User: What is the target, and where does the binder sit on it?

Advisor: The target is an alpha/beta hydrolase, or possibly one domain of it. The site combines an exposed strand, a neighboring patch rich in tyrosine, and a lysine-bearing loop at the end of the chain. All structures and binding effects discussed here are computed estimates that have not been tested experimentally.

User: The target sequence is: MRFFSGFCFKNEEALFEPYLIKSAFCVAGFSYGAIQAFEYAFTCKERIDTLQLFSPAFFGDKNAKFKKLQTLSFTKNSDAYTQNFMQNCAYPSTFDMQPFFKKGSIEELSELLHYTWDEAHLRSLQERGVNIEVYIGEDDAIINALHVKDFFIPFATVYYLKKVGHILKN

The starting 70-residue minibinder is: MSLEDLLEEELEELEEDVTVTSDPETGIVTFSTPDGEIEFHRAQQSEARIRRARFVFIVYLLQRLEEEAQ

Structure prediction before any mutation:
Amino acid sequence: MRFFSGFCFKNEEALFEPYLIKSAFCVAGFSYGAIQAFEYAFTCKERIDTLQLFSPAFFGDKNAKFKKLQTLSFTKNSDAYTQNFMQNCAYPSTFDMQPFFKKGSIEELSELLHYTWDEAHLRSLQERGVNIEVYIGEDDAIINALHVKDFFIPFATVYYLKKVGHILKN
Amino acid sequence: MSLEDLLEEELEELEEDVTVTSDPETGIVTFSTPDGEIEFHRAQQSEARIRRARFVFIVYLLQRLEEEAQ
């Protein structure tokens, strides 16, 4: 299996390890890494049986003003921005995020904020026989859990988990 | 036994209250429990997917119990 890490994360596949399908034909990603996992799966010519998307980064429901404020806040004080971001990822848990922290770049942040999930590409993966799984925490403080669930239901098996946040912990 | 019946039976073994809804207009099947929901298109049901769903909820429940014990 291949795992794509989220913005400001390293080695966080360990957090999802019990859910991960340990197969050479599985591709997985967390948050921003879910975007990368999807783009890899769509363009890859090799066999892929399963695509696992953990708390996929989804900001299509946000306006341009919101996205601009995020990038400006990061540029003004990237340490403060990333500290708050990691706290919101851990919410509602008190889990220690520090072992998994890797400071992200403005380029990564801009890319994840402006990414549009292409429905035709998602359907193309389904038609290729790729099984898509989406894992979403009800209390996710990074993305809108209900909007993401509603968007992915046509393409995937959606696991909507109560009382957990972006890293699927409480 | 249908695949929906199999999943409901397996989730009941976890002592979860299970509600199953099926929307004939969209083809979406929803399995609701106190711990979460599983949603998918009816045309994509399989015994393997049912087994997978049970496993996912076992993992989730065990993680919640471990966190509550801390």
């Amino acid at each position: 299996m291949r795992f794509f890490s989220g913005f400001c994360f390293k080695n966080e596949e360990a957090l999802f390890e019990p859910y991960l399908i340990k197969s050479a034909f599985c591709v997985a990603g967390f948050s921003y890494g879910a975007i990368q996992a999807f783009e890899y799966a769509f363009t890859c010519k090799e066999r892929i049986d399963t695509l696992q998307l953990f708390s996929p980064a989804f900001f299509g429901d946000k306006n341009a003003k919101f996205k601009k404020l995020q990038t400006l806040s990061f540029t003004k004080n990237s340490d403060a921005y990333t500290q708050n971001f990691m706290q919101n990822c851990a919410y509602p848990s008190t889990f220690d995020m520090q072992p998994f922290f890797k400071k992200g770049s403005i380029e990564e942040l801009s890319e994840l904020l402006h990414y549009t999930w292409d429905e035709a590409h998602l359907r193309s993966l389904q038609e290729r026989g790729v099984n898509i799984e989406v894992y979403i925490g009800e209390d996710d403080a990074i993305i809108n859990a209900l909007h993401v669930k509603d968007f992915f239901i046509p393409f995937a098996t959606v696991y909507y988990l109560k009382k957990v946040g972006h890293i699927l912990k409480n | 036994m249908s695949l929906e019946d199999l999943l409901e039976e397996e989730l009941e073994e976890l002592e979860e209250d299970v509600t199953v809804t099926s929307d004939p207009e969209t083809g979406i099947v929803t399995f609701s429990t106190p711990d979460g929901e599983i949603e998918f298109h009816r045309a994509q049901q399989s015994e393997a997917r049912i087994r997978r769903a049970r496993f996912v909820f076992i993992v989730y429940l065990l993680q919640r119990l471990e966190e509550e014990a801390q």

How do they meet?

Advisor: The binder's third strand pairs with the target strand running from T157 to L161. Its second helix lies across target P18, Y19 and Y135 and reaches toward K169 and N170. Changes are always to the binder, and each variant is compared with the parent sequence, the best design up to that point.

User: Binder loop residue D35 makes a backbone hydrogen bond with target K162, and I38, in the third strand, packs against target Y159. Is D35P/I38A predicted to make the binder stickier?

Advisor: No, less sticky. Proline has no amide hydrogen to donate, which may explain the lost bond to K162. The pose shifts and A38 meets target L161, but either change could be responsible for the decline.

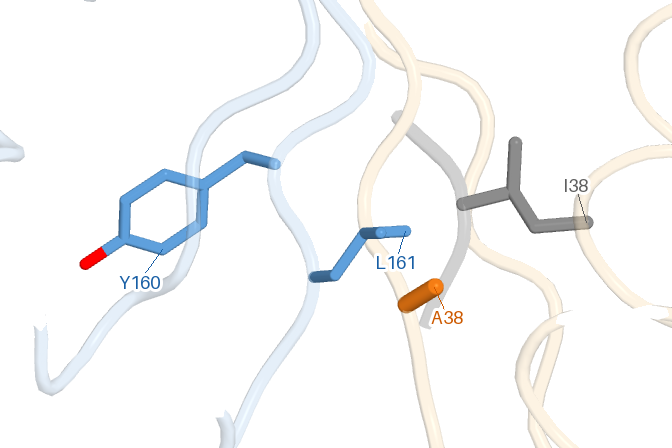
I38A near target Y160 and L161, with the old binder laid onto the new pose, the old side chain gray, the new one orange and target residues blue. These views use one predicted model apiece and draw its polar contacts as dashes; the text follows the consensus of the predictions, so the two can differ.

User: Besides I38 on target Y159, the second helix has V59 against target P18 and Y19, and E67 forming a salt bridge with target K169 and touching N170. How would you classify the predicted effect of I38Y/V59W/E67W?

Advisor: Strongly detrimental. No reliable placement emerges, so there are no new contacts to read. Large aromatic rings may simply overcrowd the interface.

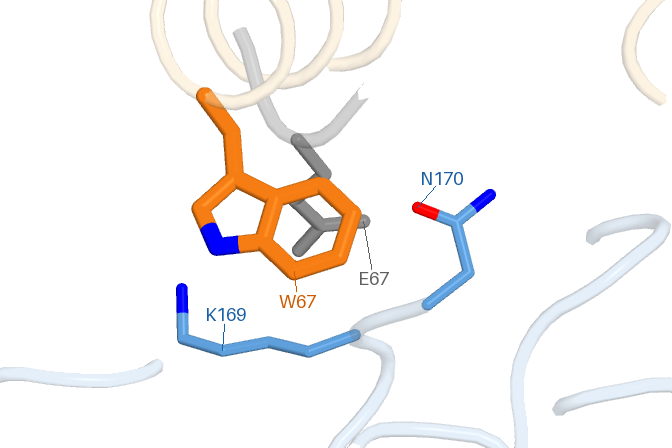
E67W with target K169 and N170.

User: D35 bonds to the backbone of target K162, strand residue F40 grazes target A156 and T157, and helix residue F57 grazes target L161. Is binding expected to be better with D35A/F40Y/F57Y?

Advisor: No, worse. A35 keeps the backbone bond and both tyrosines remain peripheral, so the contacts do not explain the result.

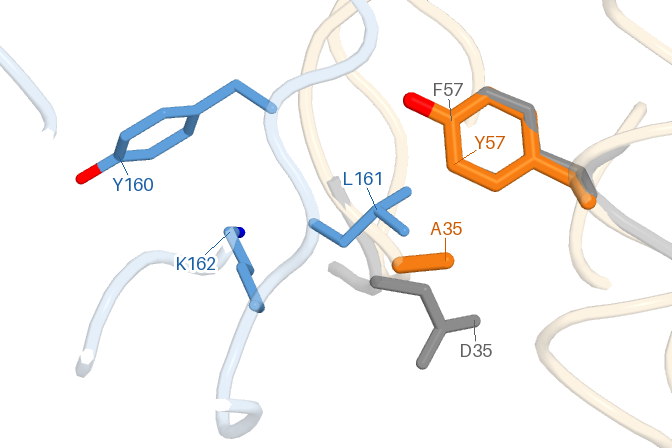
D35A and F57Y with target Y160, L161 and K162.

User: D35Y/A53I changes the same K162-bonded loop residue, plus a helix alanine lightly touching target Y159. Would the modeled binder be stronger or weaker?

Advisor: Weaker. Y35 keeps the backbone bond and I53 rests on Y159, but binder T33 loses its bond to K162 and binder E37 stops packing on target Y160. The added bulk may disturb the strand pairing.

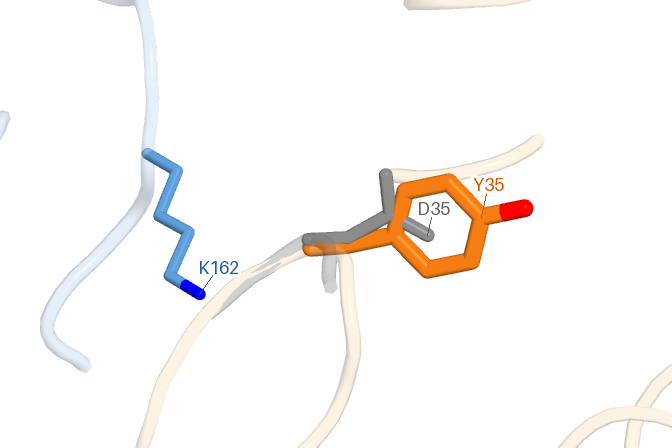
D35Y with target K162.

User: In the binder's strands, T33 has a backbone bond to target K162, while E37 pairs with and leans on target Y160. V59 covers target P18 and Y19. Do the predictions make T33I/E37L/V59R stickier?

Advisor: No, much less sticky, and the complex has no dependable pose. Placing a charge against proline and tyrosine rings could be costly, though the strand changes may also contribute.

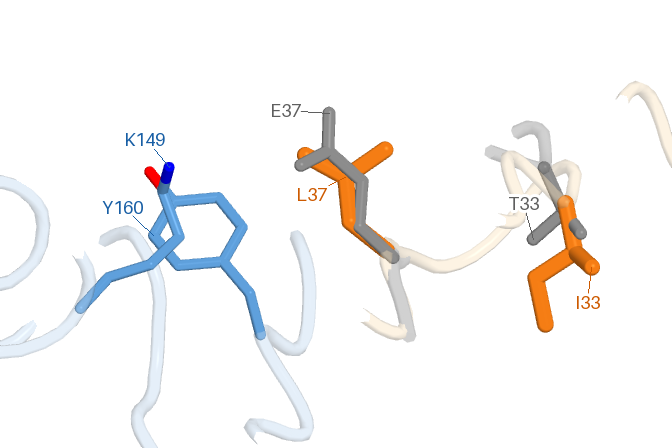
E37L and T33I with target K149 and Y160.

User: Binder R52, in the second helix, forms a salt bridge with target E133, hydrogen bonds to Y135 and the Y19 backbone, and lies against I21. I38 contacts target Y159, and F57 skims L161. Is I38M/R52V/F57L predicted to be enhancing, neutral or detrimental?

Advisor: Detrimental. M38 reaches target T157 and Y159, while V52 and L57 make no lasting contact. The pose shifts, and binder R54 takes over the interactions with Y19, I21 and E133 as binder V56 leaves Y19 and Y135. That suggests this spot attracts an arginine even at the expense of nearby packing.

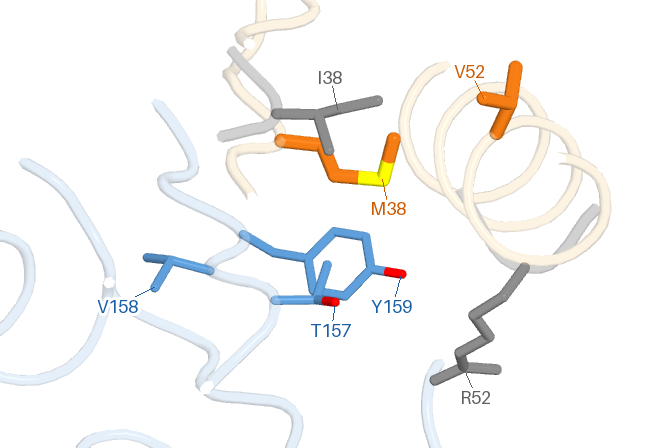
R52V and I38M with target T157, V158 and Y159, the old binder laid onto the new pose.

User: E37 pairs with target Y160, helix residue F55 brushes target P18, and R64 sits near the like charge of target K163. Does the modeled binder do better with E37L/F55M/R64H?

Advisor: No, worse. H64 gains a hydrogen bond to target N170, but L37 loses the pairing with Y160, M55 has no stable contact, and binder Y60 comes off target V164. Those losses probably outweigh any relief of repulsion.

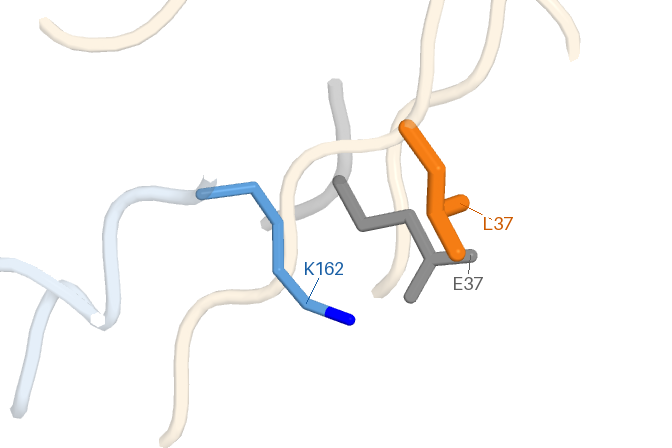
E37L with target K162, the old binder laid onto the new pose.

User: E37 pairs with target Y160. Its strand neighbor E39 pairs with target V158, packs on I153 and forms a salt bridge with K149, while R52 bridges to target E133. Would you expect E37Q/E39Q/R52E to be stronger or weaker?

Advisor: Far weaker, with no trustworthy pose. The changes remove the charge complementing K149 and set an acid opposite E133, so poor charge matching is a plausible cause.

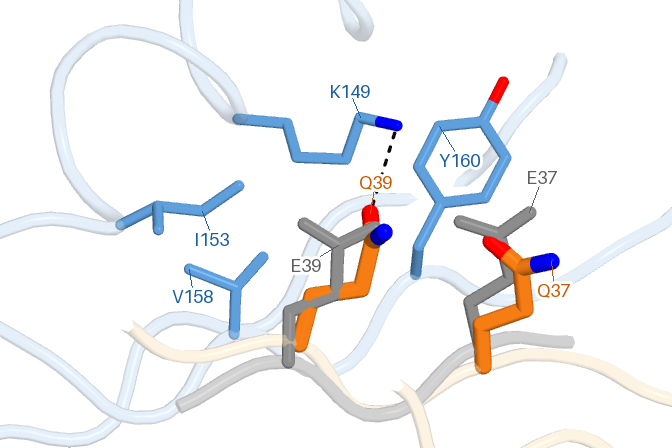
E39Q and E37Q with target K149, I153, V158 and Y160.

User: Loop residue A43 has no consistent target contact, and helix residue Q63 packs against and hydrogen bonds to target Y19. Is A43E/Q63N computed to be stickier?

Advisor: Yes, stickier, and it becomes the parent sequence. E43 lightly touches target I153 and P154, and N63 grazes Y19, L168 and K169. The strand pairing slides by two residues: binder E37 now pairs with target K162 and binder E39 with Y160, and both form salt bridges with K162. Binder T33 and D35 give up their bonds to that lysine. The new alignment may help, but D35P/I38A shifted similarly and fared worse, and neither change here is isolated.

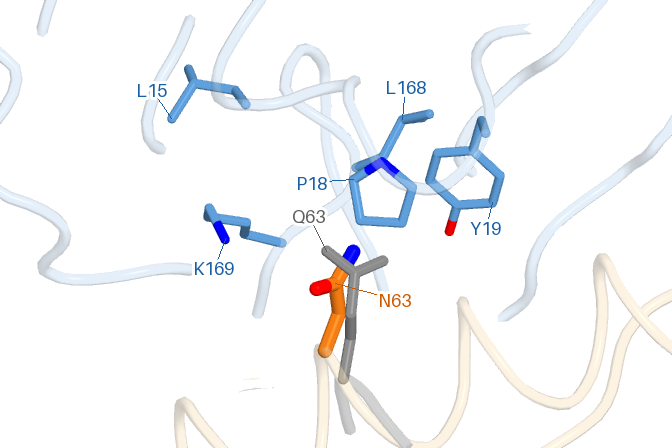
Q63N with target L15, P18, Y19, L168 and K169.

User: E37 and E39 now both engage target K162, E39 also bridges to K149, and loop residue R42 rests on target T157. How do the predictions classify E37D/E39R/R42L?

Advisor: Strongly detrimental. D37 still touches K162, but the salt bridges and backbone bonds at 37 and 39 disappear, and L42 leaves the target. Aspartate may be too short, and arginine is probably repelled by the lysines.

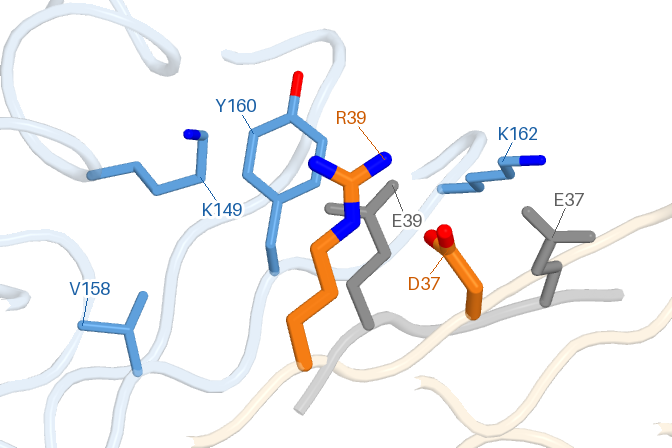
E39R and E37D with target K149, V158, Y160 and K162.

User: I38 now packs on target L161, R52 retains its network around target E133, and R64 touches target V164 and hydrogen bonds to N170. Is I38F/R52H/R64Q predicted to bind better?

Advisor: No, much worse. F38 contacts Y159 and L161, but Q64 makes only glancing contact. H52 keeps I21 and a hydrogen bond to E133 while losing the salt bridge and the bonds to Y19 and Y135. Histidine likely lacks the reach and charge this spot favors.

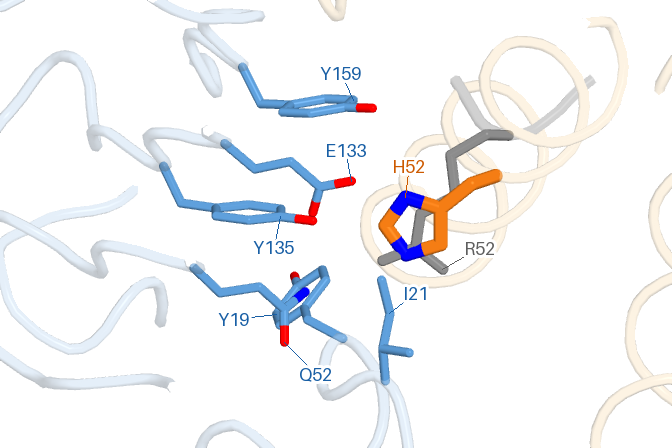
R52H with target Y19, I21, Q52, E133, Y135 and Y159.

User: Along the helix, R52 holds that same network, A53 grazes target Y159, and V59 sits on target P18 and Y19. Would R52Y/A53Q/V59I be a stronger or weaker binder in the predictions?

Advisor: Far weaker, and its placement is uncertain. Tyrosine cannot form the salt bridge with E133, and larger residues at 53 and 59 may add crowding.

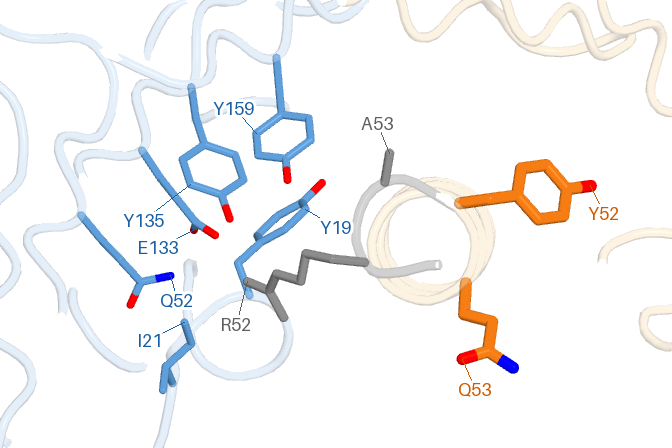
R52Y and A53Q with target Y19, I21, Q52, E133, Y135 and Y159, the variant laid onto the earlier pose.

User: F40 packs against target T157 and Y159, helix residue R49 currently has no stable contact, and E67 bridges to target K169 and bonds to the N170 backbone. Is F40L/R49K/E67S expected to be stickier?

Advisor: Yes, stickier, so these changes are carried forward. L40 stays on Y159, K49 hydrogen bonds to T157, and S67 touches N170. The salt bridge with K169 appears dispensable, but the contacts do not single out a cause for the gain.

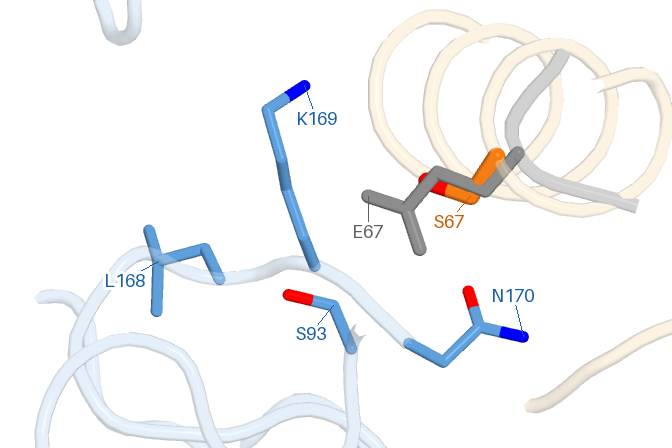
E67S with target S93, L168, K169 and N170.

User: Loop residue E25 has no regular target contact, R42 lies on target T157, and A53 now packs on target Y159. What is the predicted effect of E25A/R42S/A53G: enhancing, neutral or detrimental?

Advisor: Enhancing, and this is the new parent sequence. A25 remains out of contact, S42 skims target A156 and T157, G53 only brushes Y159, and binder K49 loses its bond to T157. Smaller side chains might ease the fit, though the contacts themselves show no gain.

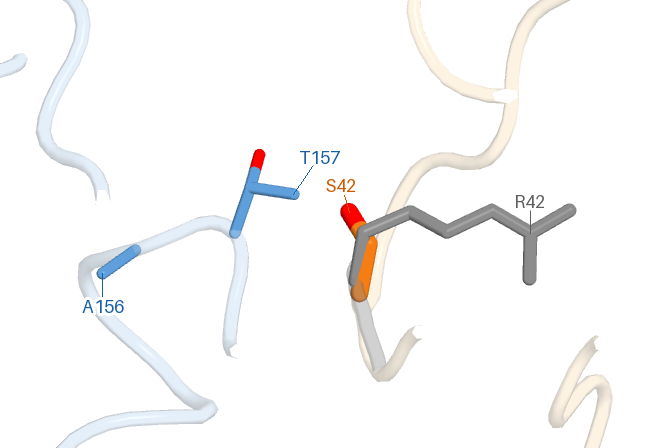
R42S with target A156 and T157.

User: Binder V18, in a loop, and A48, in the second helix, make no lasting contact, while R64 touches target V164 and bonds to N170. Is modeled binding better with V18I/A48R/R64M?

Advisor: No, about the same, so the parent sequence stays. I18 and R48 do not engage the target, and M64 packs on N170 without the hydrogen bond, which may therefore contribute little.

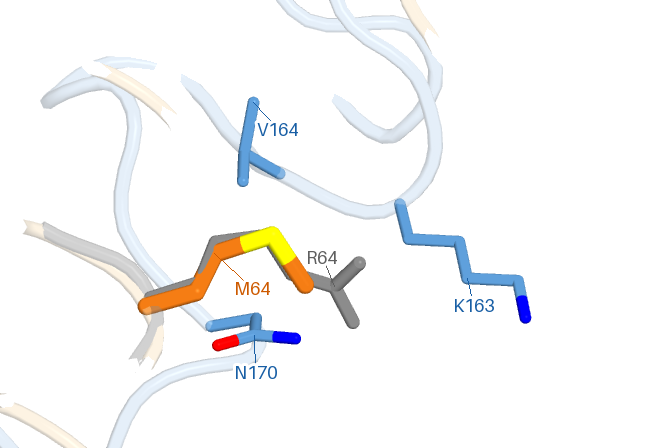
R64M with target K163, V164 and N170.

User: E15K/P24Y/R64M combines that change at the V164 and N170 contact with changes to first-helix and loop residues that do not steadily touch the target. Is the prediction stronger or weaker?

Advisor: Neither; it is comparable and is not carried forward. K15 and Y24 stay out of contact, M64 lies against target K163 and N170, and binder N63 loses a hydrogen bond to target K169. Methionine again seems an adequate substitute at 64.

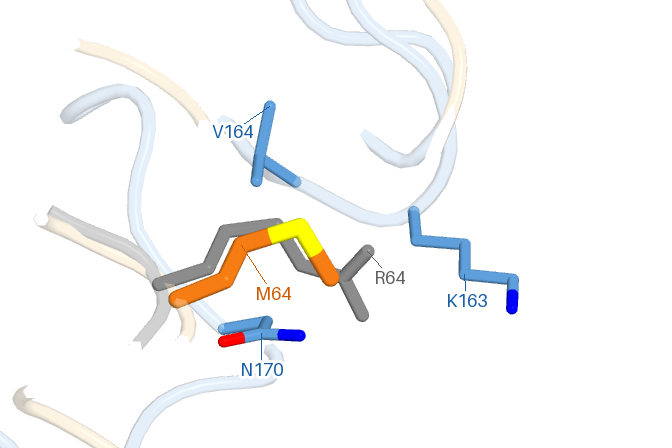
R64M with target K163, V164 and N170.

User: I38 contacts target L161, E39 pairs with and packs on target Y160 while bridging to K162, and K49 grazes target T157 and Y159. Is I38V/E39G/K49Q predicted to be stickier?

Advisor: No, less sticky. V38 touches Y159 and L161, and Q49 bonds to T157. G39 keeps the backbone bond but loses the packing and salt bridge, which likely costs more than the other contacts supply.

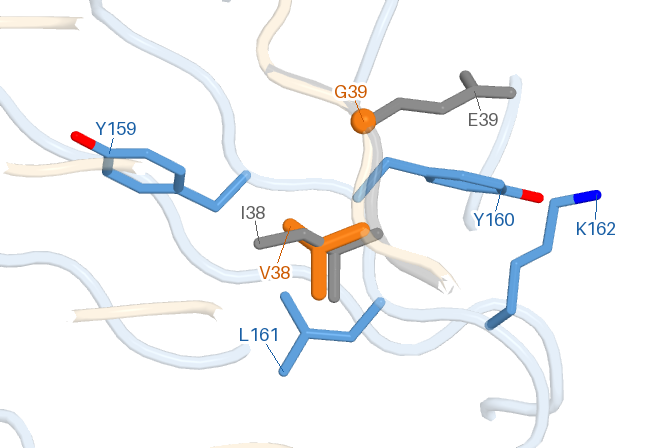
E39G and I38V with target Y159, Y160, L161 and K162.

User: Which design is best overall?

Advisor: The one carrying E25A/F40L/R42S/A43E/R49K/A53G/Q63N/E67S. It is predicted to bind far better than the starting design, with a confidently modeled interface.

Its sequence is: MSLEDLLEEELEELEEDVTVTSDPATGIVTFSTPDGEIELHSEQQSEAKIRRGRFVFIVYLLNRLESEAQ

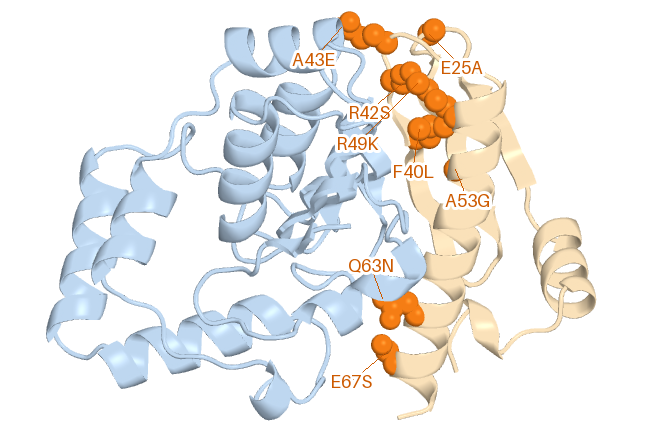
The whole final complex, with the target pale blue, the binder pale orange and side chains that differ from the start as orange spheres.

User: What does this target want from a binder?

Advisor: The predictions favor a strand whose positions 37, 39 and 41 pair with the backbones of target K162, Y160 and V158. Glutamates at 37 and 39 complement K162, hydrophobic I38 and L40 cover target L161 and Y159, and H41 packs against target K149 and I153.

On the helix, they favor arginine at 52 to reach target E133, Y135 and the Y19 backbone. Compact V56 and V59 fit the patch around target Y19, and aromatic Y60 packs on target L161 and V164 while bonding to the K162 backbone. Position 64 accepts arginine or methionine, and small residues suit 42, 53 and 67.

Variants that replace R52, E37 or E39, or enlarge V59, all fare worse in the predictions, so those changes are best avoided. Because every variant combines several changes, these preferences remain inferences.